A lysine ends the target sequence, just past a strand whose backbone edge is available for pairing. The target is a universal stress protein from Sulfuracidifex, and the starting design was a 66-residue minibinder. All structures and outcomes here were computed, and none was tested by experiment.

Target sequence: MFRSIVVGYDGSEQAAKALKLGKEISKFSSAKLYIVSVVNVCFAYDSSTVPLNDTIDKLKEKAKNDVNSAVQQAKNEGINAEGIVTEGDPASVLVETAEKVNADLIITGNRGLSKLKRAVIGSVSFNVVEMSKIPVLIVK

Starting binder: SRERRRRYERQHIDLAPLFPRDEFRDIFVEALEAPRQGGYTKIVLIYDEDEDKVELRLFVPDEDEQ

This is the structural model for those sequences.
């Protein structure tokens, strides 16, 4: 029996697939769905175009809007959903959030991986698998 | 990296793709409850939406124990 599920969501096509499946699992298990967006500031360094603070604020605003929309849609489908937006390393944030909310499952998308068996999992998903103490569902 | 790859390869168990949605749901429930029923350290499911297939990978304690 699942009590809560964490889904990594960055608005990408892969994340949308992960969210769709997370909603389906939440419906049949009655689990609470945490829709987690991670603002990865490690790659926001750019001294040539836009001040770093403005870039981070725009990323946070977009993440909040994406998550709020996804949460509202999930609630309209009868799902007990909550949104979380956190800055940091995507894998670390997802695992730490899952621990904080006592999640039973982490769901993440798989971005653009080769079809080679050893390279099926992207770097974020790979790190989540390595760090997680609970099951991980990767959606291709 | 090499240690993580070695553990991953030695604990890999593929589950045959499942086709009906009802069986698909049952597989997810069973796999997601496996840590409570088995000695597995990690459970990974990989769902391919384009092929409608689920791959189950079960990880066990350190391989040097055999």

In the starting model, the binder's second strand paired with target residues V136 to K140, the terminal lysine. The binder's second helix lay against a hydrophobic patch that included target F2, L21, I25 and F28. Each variant was compared with the parent sequence, the best design up to that point. Edits always refer to the binder.

## Variant 1: K42Y

Binder K42, on the second strand, lay against target V129 and E130 and hydrogen-bonded to their backbone and that of S132. The predicted effect of tyrosine was negative, and the binder could not be placed reliably. A rigid, neutral ring probably suits these backbone oxygens less well than lysine's flexible, charged tip.

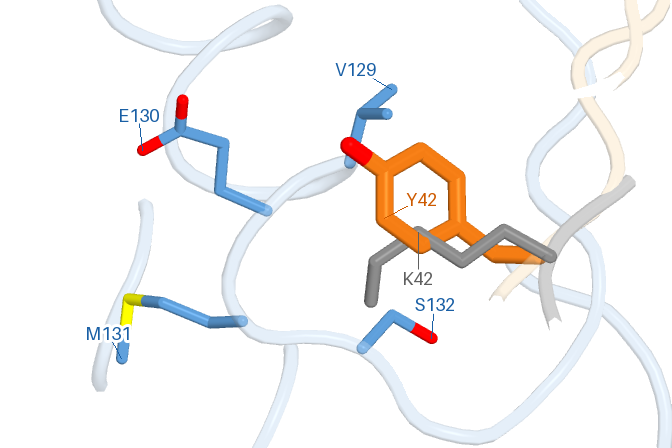
K42Y beside target V129, E130, M131 and S132, with the old side chain gray, the new one orange and target residues blue. The close-ups each come from a single predicted structure, whose polar contacts are dashed; the description keeps to bonds found in a majority of the models.

## Variant 2: R4S

Binder R4, in the first helix, only grazed target E130. Replacing it had an essentially neutral predicted effect, and the parent sequence stayed. Serine made no lasting contact, suggesting that the arginine's touch had mattered little.

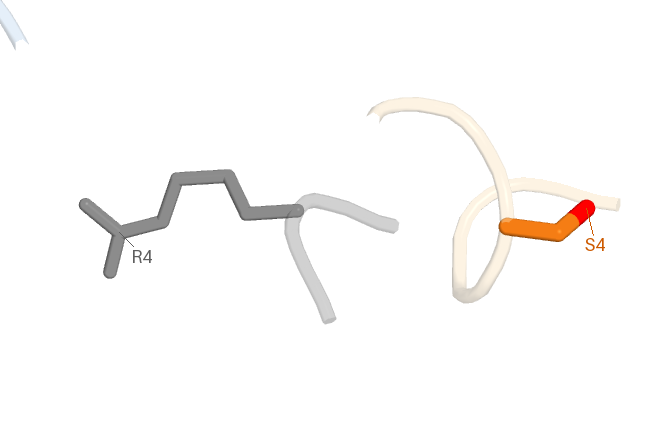
R4S, with the old binder laid onto the new pose and no target residue close enough to draw.

## Variant 3: Y8L+V44A

Binder Y8, in the first helix, brushed target I121, while V44, on the second strand, rested against target V129. Together the edits had a negative predicted effect, leaving the binder's position uncertain. Alanine may have left a gap beside V129, although Y8L could also have been responsible.

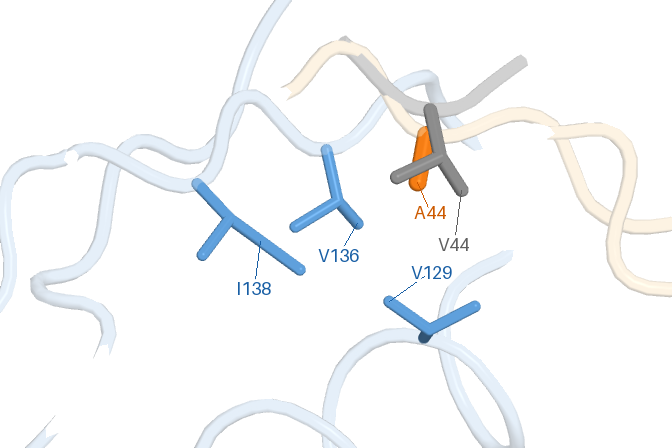
V44A near target V129, V136 and I138.

## Variant 4: D14E

Binder D14 sat on the first strand without a consistent target partner. The predicted effect was negligible. Glutamate kept the charge and likewise found no partner, so the edit was dropped.

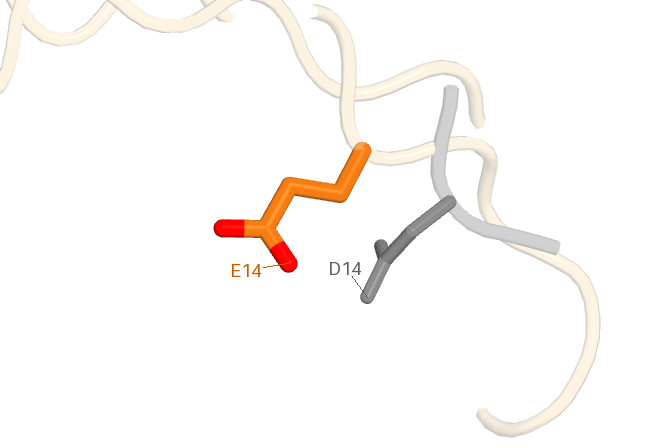
D14E, with the old binder superposed on the new pose and no target residue near enough to show.

## Variant 5: R36K+E49M

Binder R36, in the second helix, was clear of the target, whereas loop residue E49 formed a salt bridge with target K17. The pair was neutral in predicted effect and was not kept. K36 stayed clear, while M49 touched target K17 and V139 and made a backbone hydrogen bond with K140. These gains may have balanced the loss of the salt bridge and of binder K42's contact with target V129.

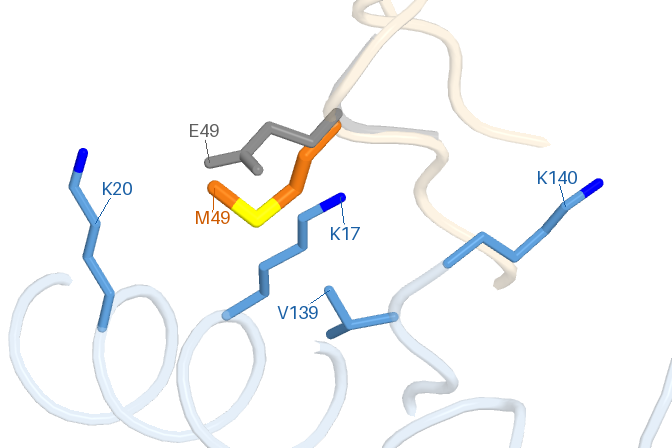
E49M among target K17, K20, V139 and K140.

## Variant 6: R5L

Binder R5, in the first helix, had no regular contact with the target. Leucine had no appreciable predicted effect and also stayed off the interface. The parent sequence remained.

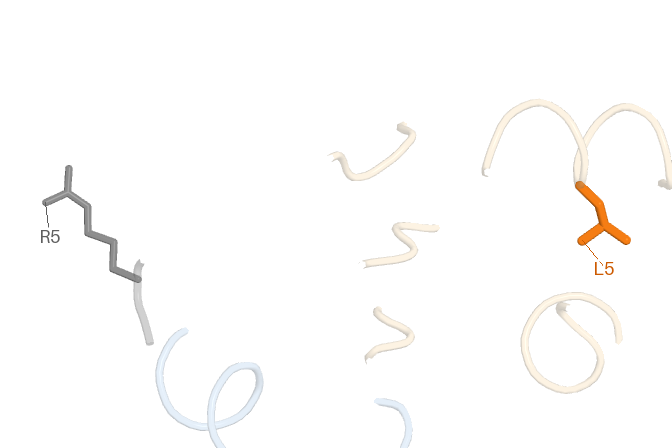
R5L, with the old binder overlaid on the new pose and no target residue within drawing range.

## Variant 7: F28M+L32A

In the second helix, binder F28 lay against target I25 and L137, and binder L32 against target F2 and P135. The predicted effect was large and positive, and this variant became the parent sequence. The binder settled into a different position, with M28 meeting target F2, I25 and F28, and A32 meeting target M1 and F2. A flexible methionine and a small alanine plausibly let the helix fit the hydrophobic patch better, though neither edit was tested alone.

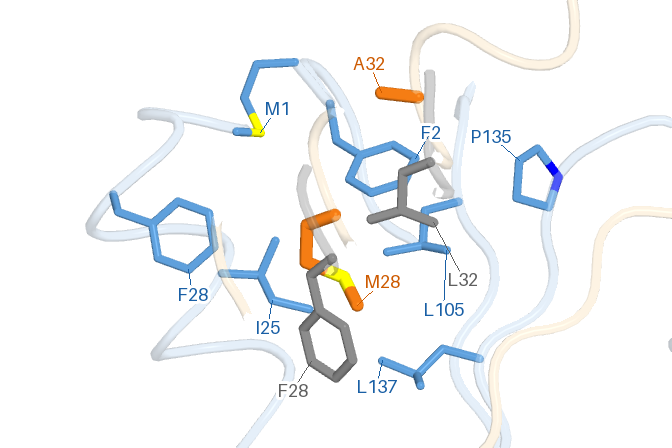
F28M+L32A with target M1, F2, I25, F28, L105, P135 and L137.

## Variant 8: K42I+Y47W

Binder K42 still bonded to the backbone of target V129 and E130. Farther along the strand, binder Y47 touched target L21 and paired through its backbone with I138 and K140. The predicted effect proved strongly negative, and no dependable arrangement emerged. Isoleucine cannot donate side-chain hydrogen bonds, and tryptophan may have crowded the paired strands; either could account for the result.

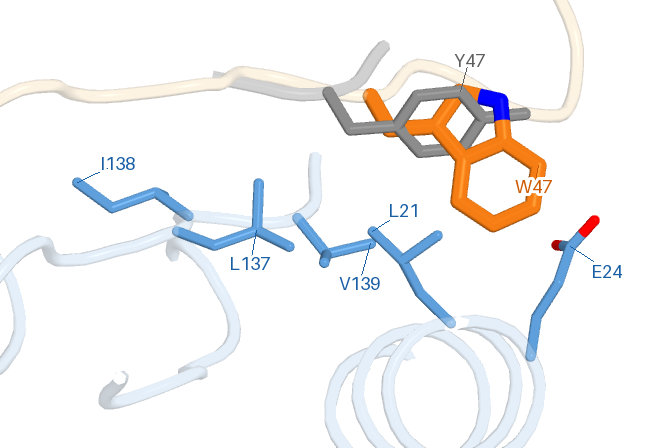
Y47W near target L21, E24, L137, I138 and V139.

## Variant 9: R4S

R4S was tried on the current parent sequence, where binder R4 had no persistent target contact. This time the predicted effect was positive, and the edit was carried forward. Serine did not engage the target either, so the contacts offer no explanation. An edit's value can evidently depend on the sequence around it.

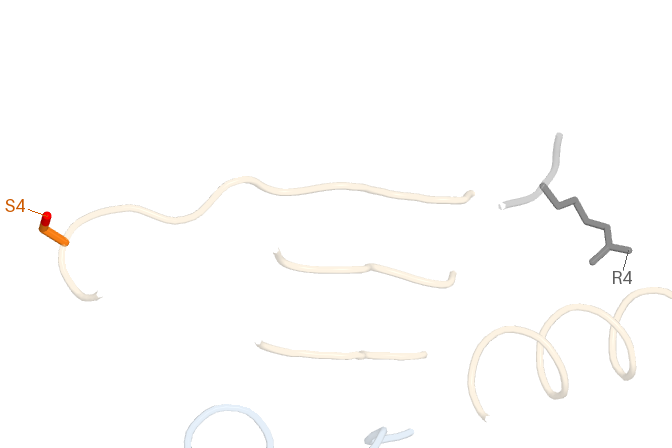
R4S, with the old binder aligned to the new pose and no target residue close enough to appear.

## Variant 10: E3Y+F24L

Binder E3 lay off the interface in the first helix, while F24, in the second, spanned target L21, I25 and F28. A large negative effect was predicted. Y3 found no partner, and L24 reached only target F28. Binder M28 gained target L105, but binder A32 and P35 lost M1 and P135, respectively. Leucine probably covered the patch less fully than the aromatic ring, although E3Y may have contributed.

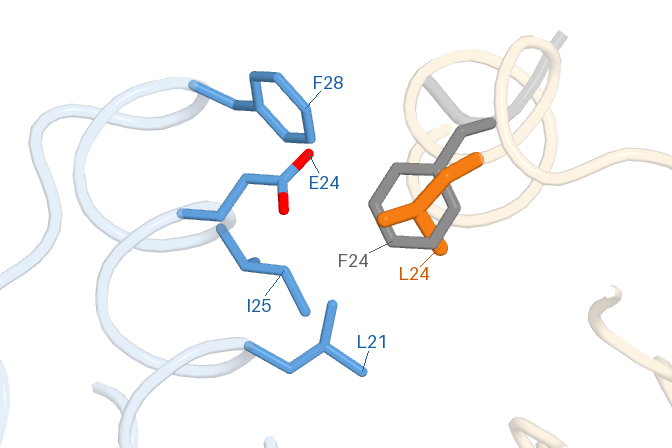
F24L facing target L21, E24, I25 and F28.

## Variant 11: L45E+I46F

Midway along the second strand, binder L45 rested on target L137 and made backbone hydrogen bonds with V136 and I138; binder I46 lay against target K140. The predicted effect was strongly negative. Both new residues lost hold of the target, and the binder moved so that its E55 paired with target K140. Placing a charge against hydrophobic L137 is a likely cause, though the bulkier F46 cannot be excluded.

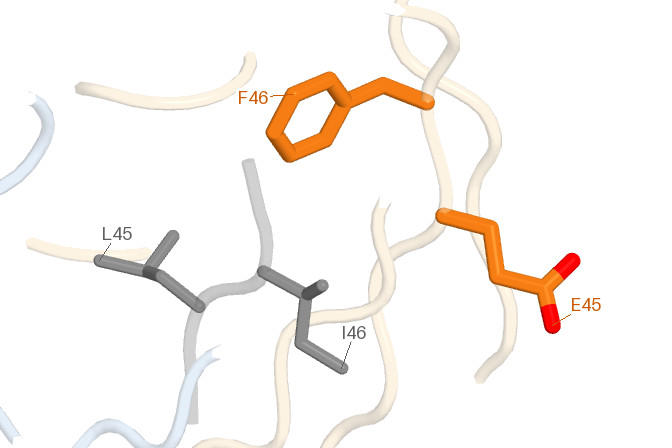
L45E+I46F, with the old binder laid onto the new pose and no target residue near enough to draw.

## Variant 12: R6Y+Y47A

Binder R6, in the first helix, had no stable target partner, while Y47 touched target L21 and paired with I138 and K140. The predicted effect was positive, and both edits entered the parent sequence. Y6 remained off the interface. A47 kept the backbone bonds but gave up L21, and binder E49 lost its salt bridge to target K17. The tyrosine ring was thus dispensable. Its removal may have eased strand pairing, but R6Y could share the credit.

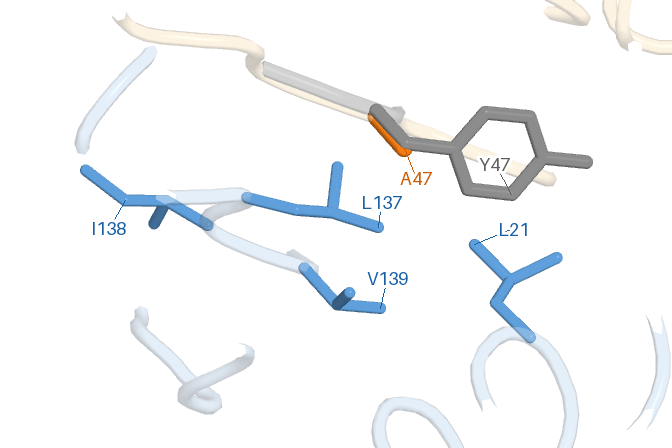
Y47A beside target L21, L137, I138 and V139.

## Variant 13: E3Y+Q11Y

Neither binder E3 nor Q11, on the first strand, consistently touched the target. Their replacement gave a negative predicted effect. The tyrosines made no lasting contacts, while binder K42 traded a salt bridge with target E130 for backbone hydrogen bonds. The contacts do not clearly explain the decline.

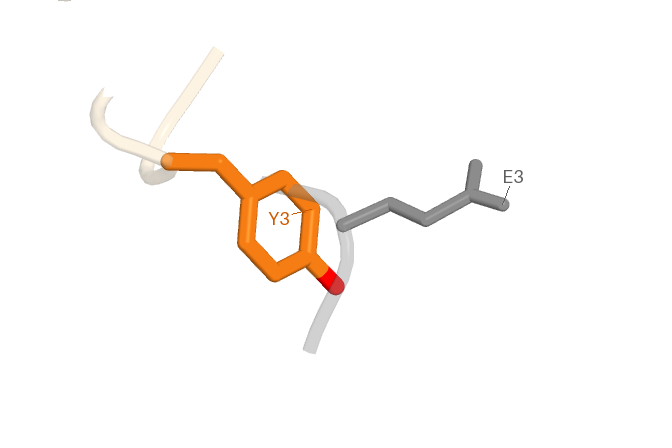
E3Y, with the old binder superposed on the new pose and no target residue within drawing range.

## Variant 14: L18R+F24L

Binder L18 sat in a loop without a regular target contact, and F24 covered target L21, I25 and F28. For this pair the predicted effect was large and negative. R18 came close to target R118, while L24 touched target L21, E24 and F28 but missed I25. Binder K42 and E49 also lost salt bridges to target E130 and K20. Repulsion between the arginines and poorer coverage of the patch may both have counted.

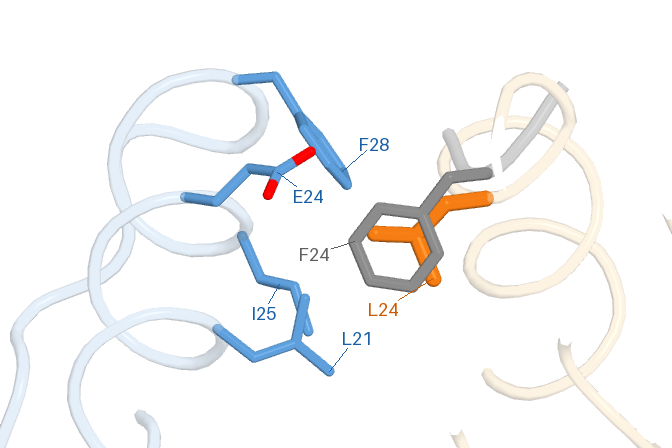
F24L with target L21, E24, I25 and F28.

## Variant 15: I46V

Binder I46 lay against target K140. Shortening it by one carbon had a negative predicted effect. Valine still touched K140, and binder F19 gained contacts with target L21 and E24. Since the edit came alone, it suggests that isoleucine's extra bulk was useful, perhaps for covering the lysine's hydrocarbon stem.

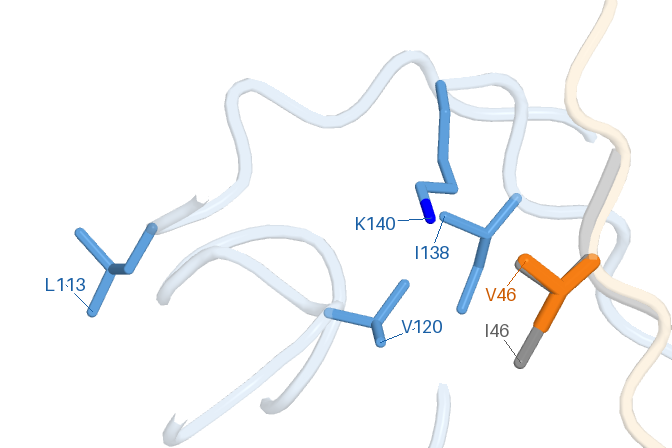
I46V near target L113, V120, I138 and K140.

## Variant 16: F24L+P35W

In the second helix, binder F24 spanned target L21, I25 and F28, and P35 touched target P135. Overall the predicted effect was neutral, so the parent sequence stood. L24 retained only target F28, but W35 spread across target D104, I134 and P135, and binder A31 gained target F2. The tryptophan's broad surface may have offset a loss at position 24, though it was never tested alone.

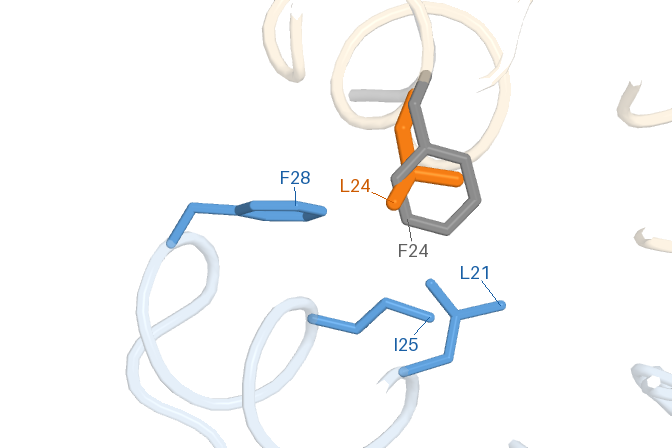
F24L beside target L21, I25 and F28.

## Variant 17: R21F+K42E

Binder R21, in the second helix, skimmed target K20, L21 and E24, while K42 touched target V129 and formed a salt bridge with E130. The predicted effect came out strongly negative. F21 reached target F28, and E42 kept only V129. Reversing the charge beside acidic E130 is a plausible cause, with the share of R21F unknown.

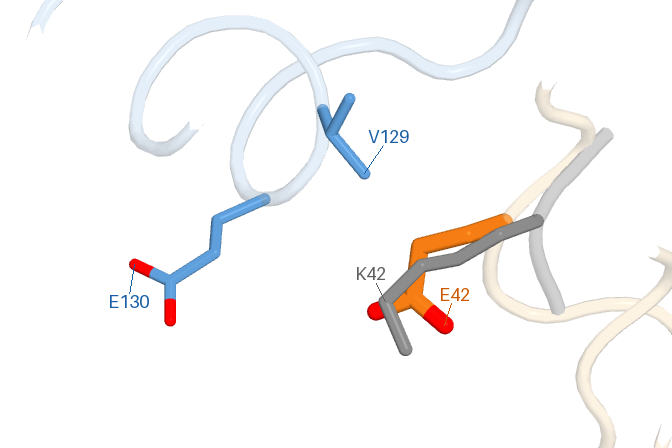
K42E next to target V129 and E130.

## Variant 18: A47L+D48E

Binder A47 paired with the backbone of target I138 and K140, and neighboring D48 formed a salt bridge with K140. Lengthening both side chains had a large negative predicted effect. Those bonds survived and L47 reached target L21, but binder K42 and E49 lost their salt bridges to target E130 and K20. The added bulk may have nudged the strand out of its best alignment.

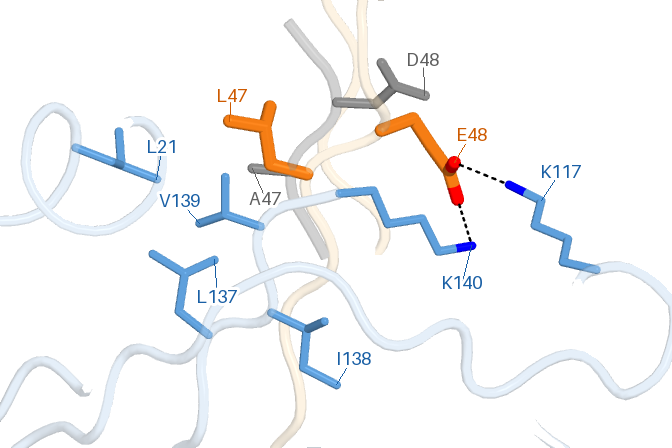
A47L+D48E with target L21, K117, L137, I138, V139 and K140.

## Variant 19: R21H+A47L

Binder R21 lightly touched target K20, L21 and E24, and A47 paired with target I138 and K140. The predicted effect was sharply negative, and the binder's placement became unreliable. Leucine's branched side chain may fit poorly at position 47, but R21H could also have been responsible.

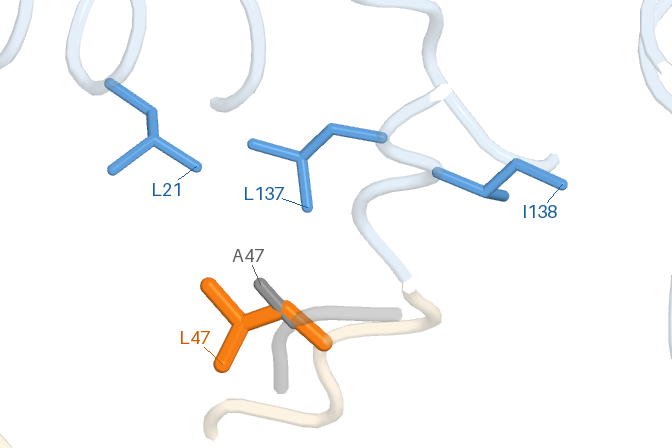
A47L near target L21, L137 and I138.

## The resulting design

The best design was variant 12, carrying R4S+R6Y+F28M+L32A+Y47A. It was predicted to be far better than the start, with a confidently modelled interface.

Final binder: SRESRYRYERQHIDLAPLFPRDEFRDIMVEAAEAPRQGGYTKIVLIADEDEDKVELRLFVPDEDEQ

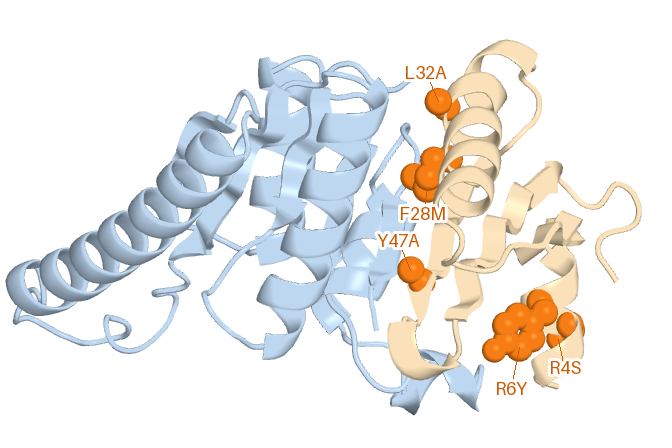
The whole final complex, with the target pale blue, the binder pale orange and side chains that differ from the start as orange spheres.

## What the target wants

The predictions favor a binder strand whose positions 43, 45 and 47 pair with the backbone of target V136, I138 and K140. Along it, they favor hydrophobic I43, V44 and L45 against target P135, V129 and L137, respectively, and isoleucine over valine at 46. Alanine was sufficient at 47. Charged residues flank this core: binder K42 meets target E130, D48 meets K140, and E49, which appeared replaceable, meets K20.

On the binder's helix, the predictions favor an aromatic F24 across target L21, I25 and F28, followed by the flexible M28 and small A32 toward target F2. They argue against replacing the lysine at 42. More tentatively, because these edits came in pairs, they also disfavor a charge at 45, leucine or tryptophan at 47, leucine at 24 without compensating contacts, and a positive charge near target R118.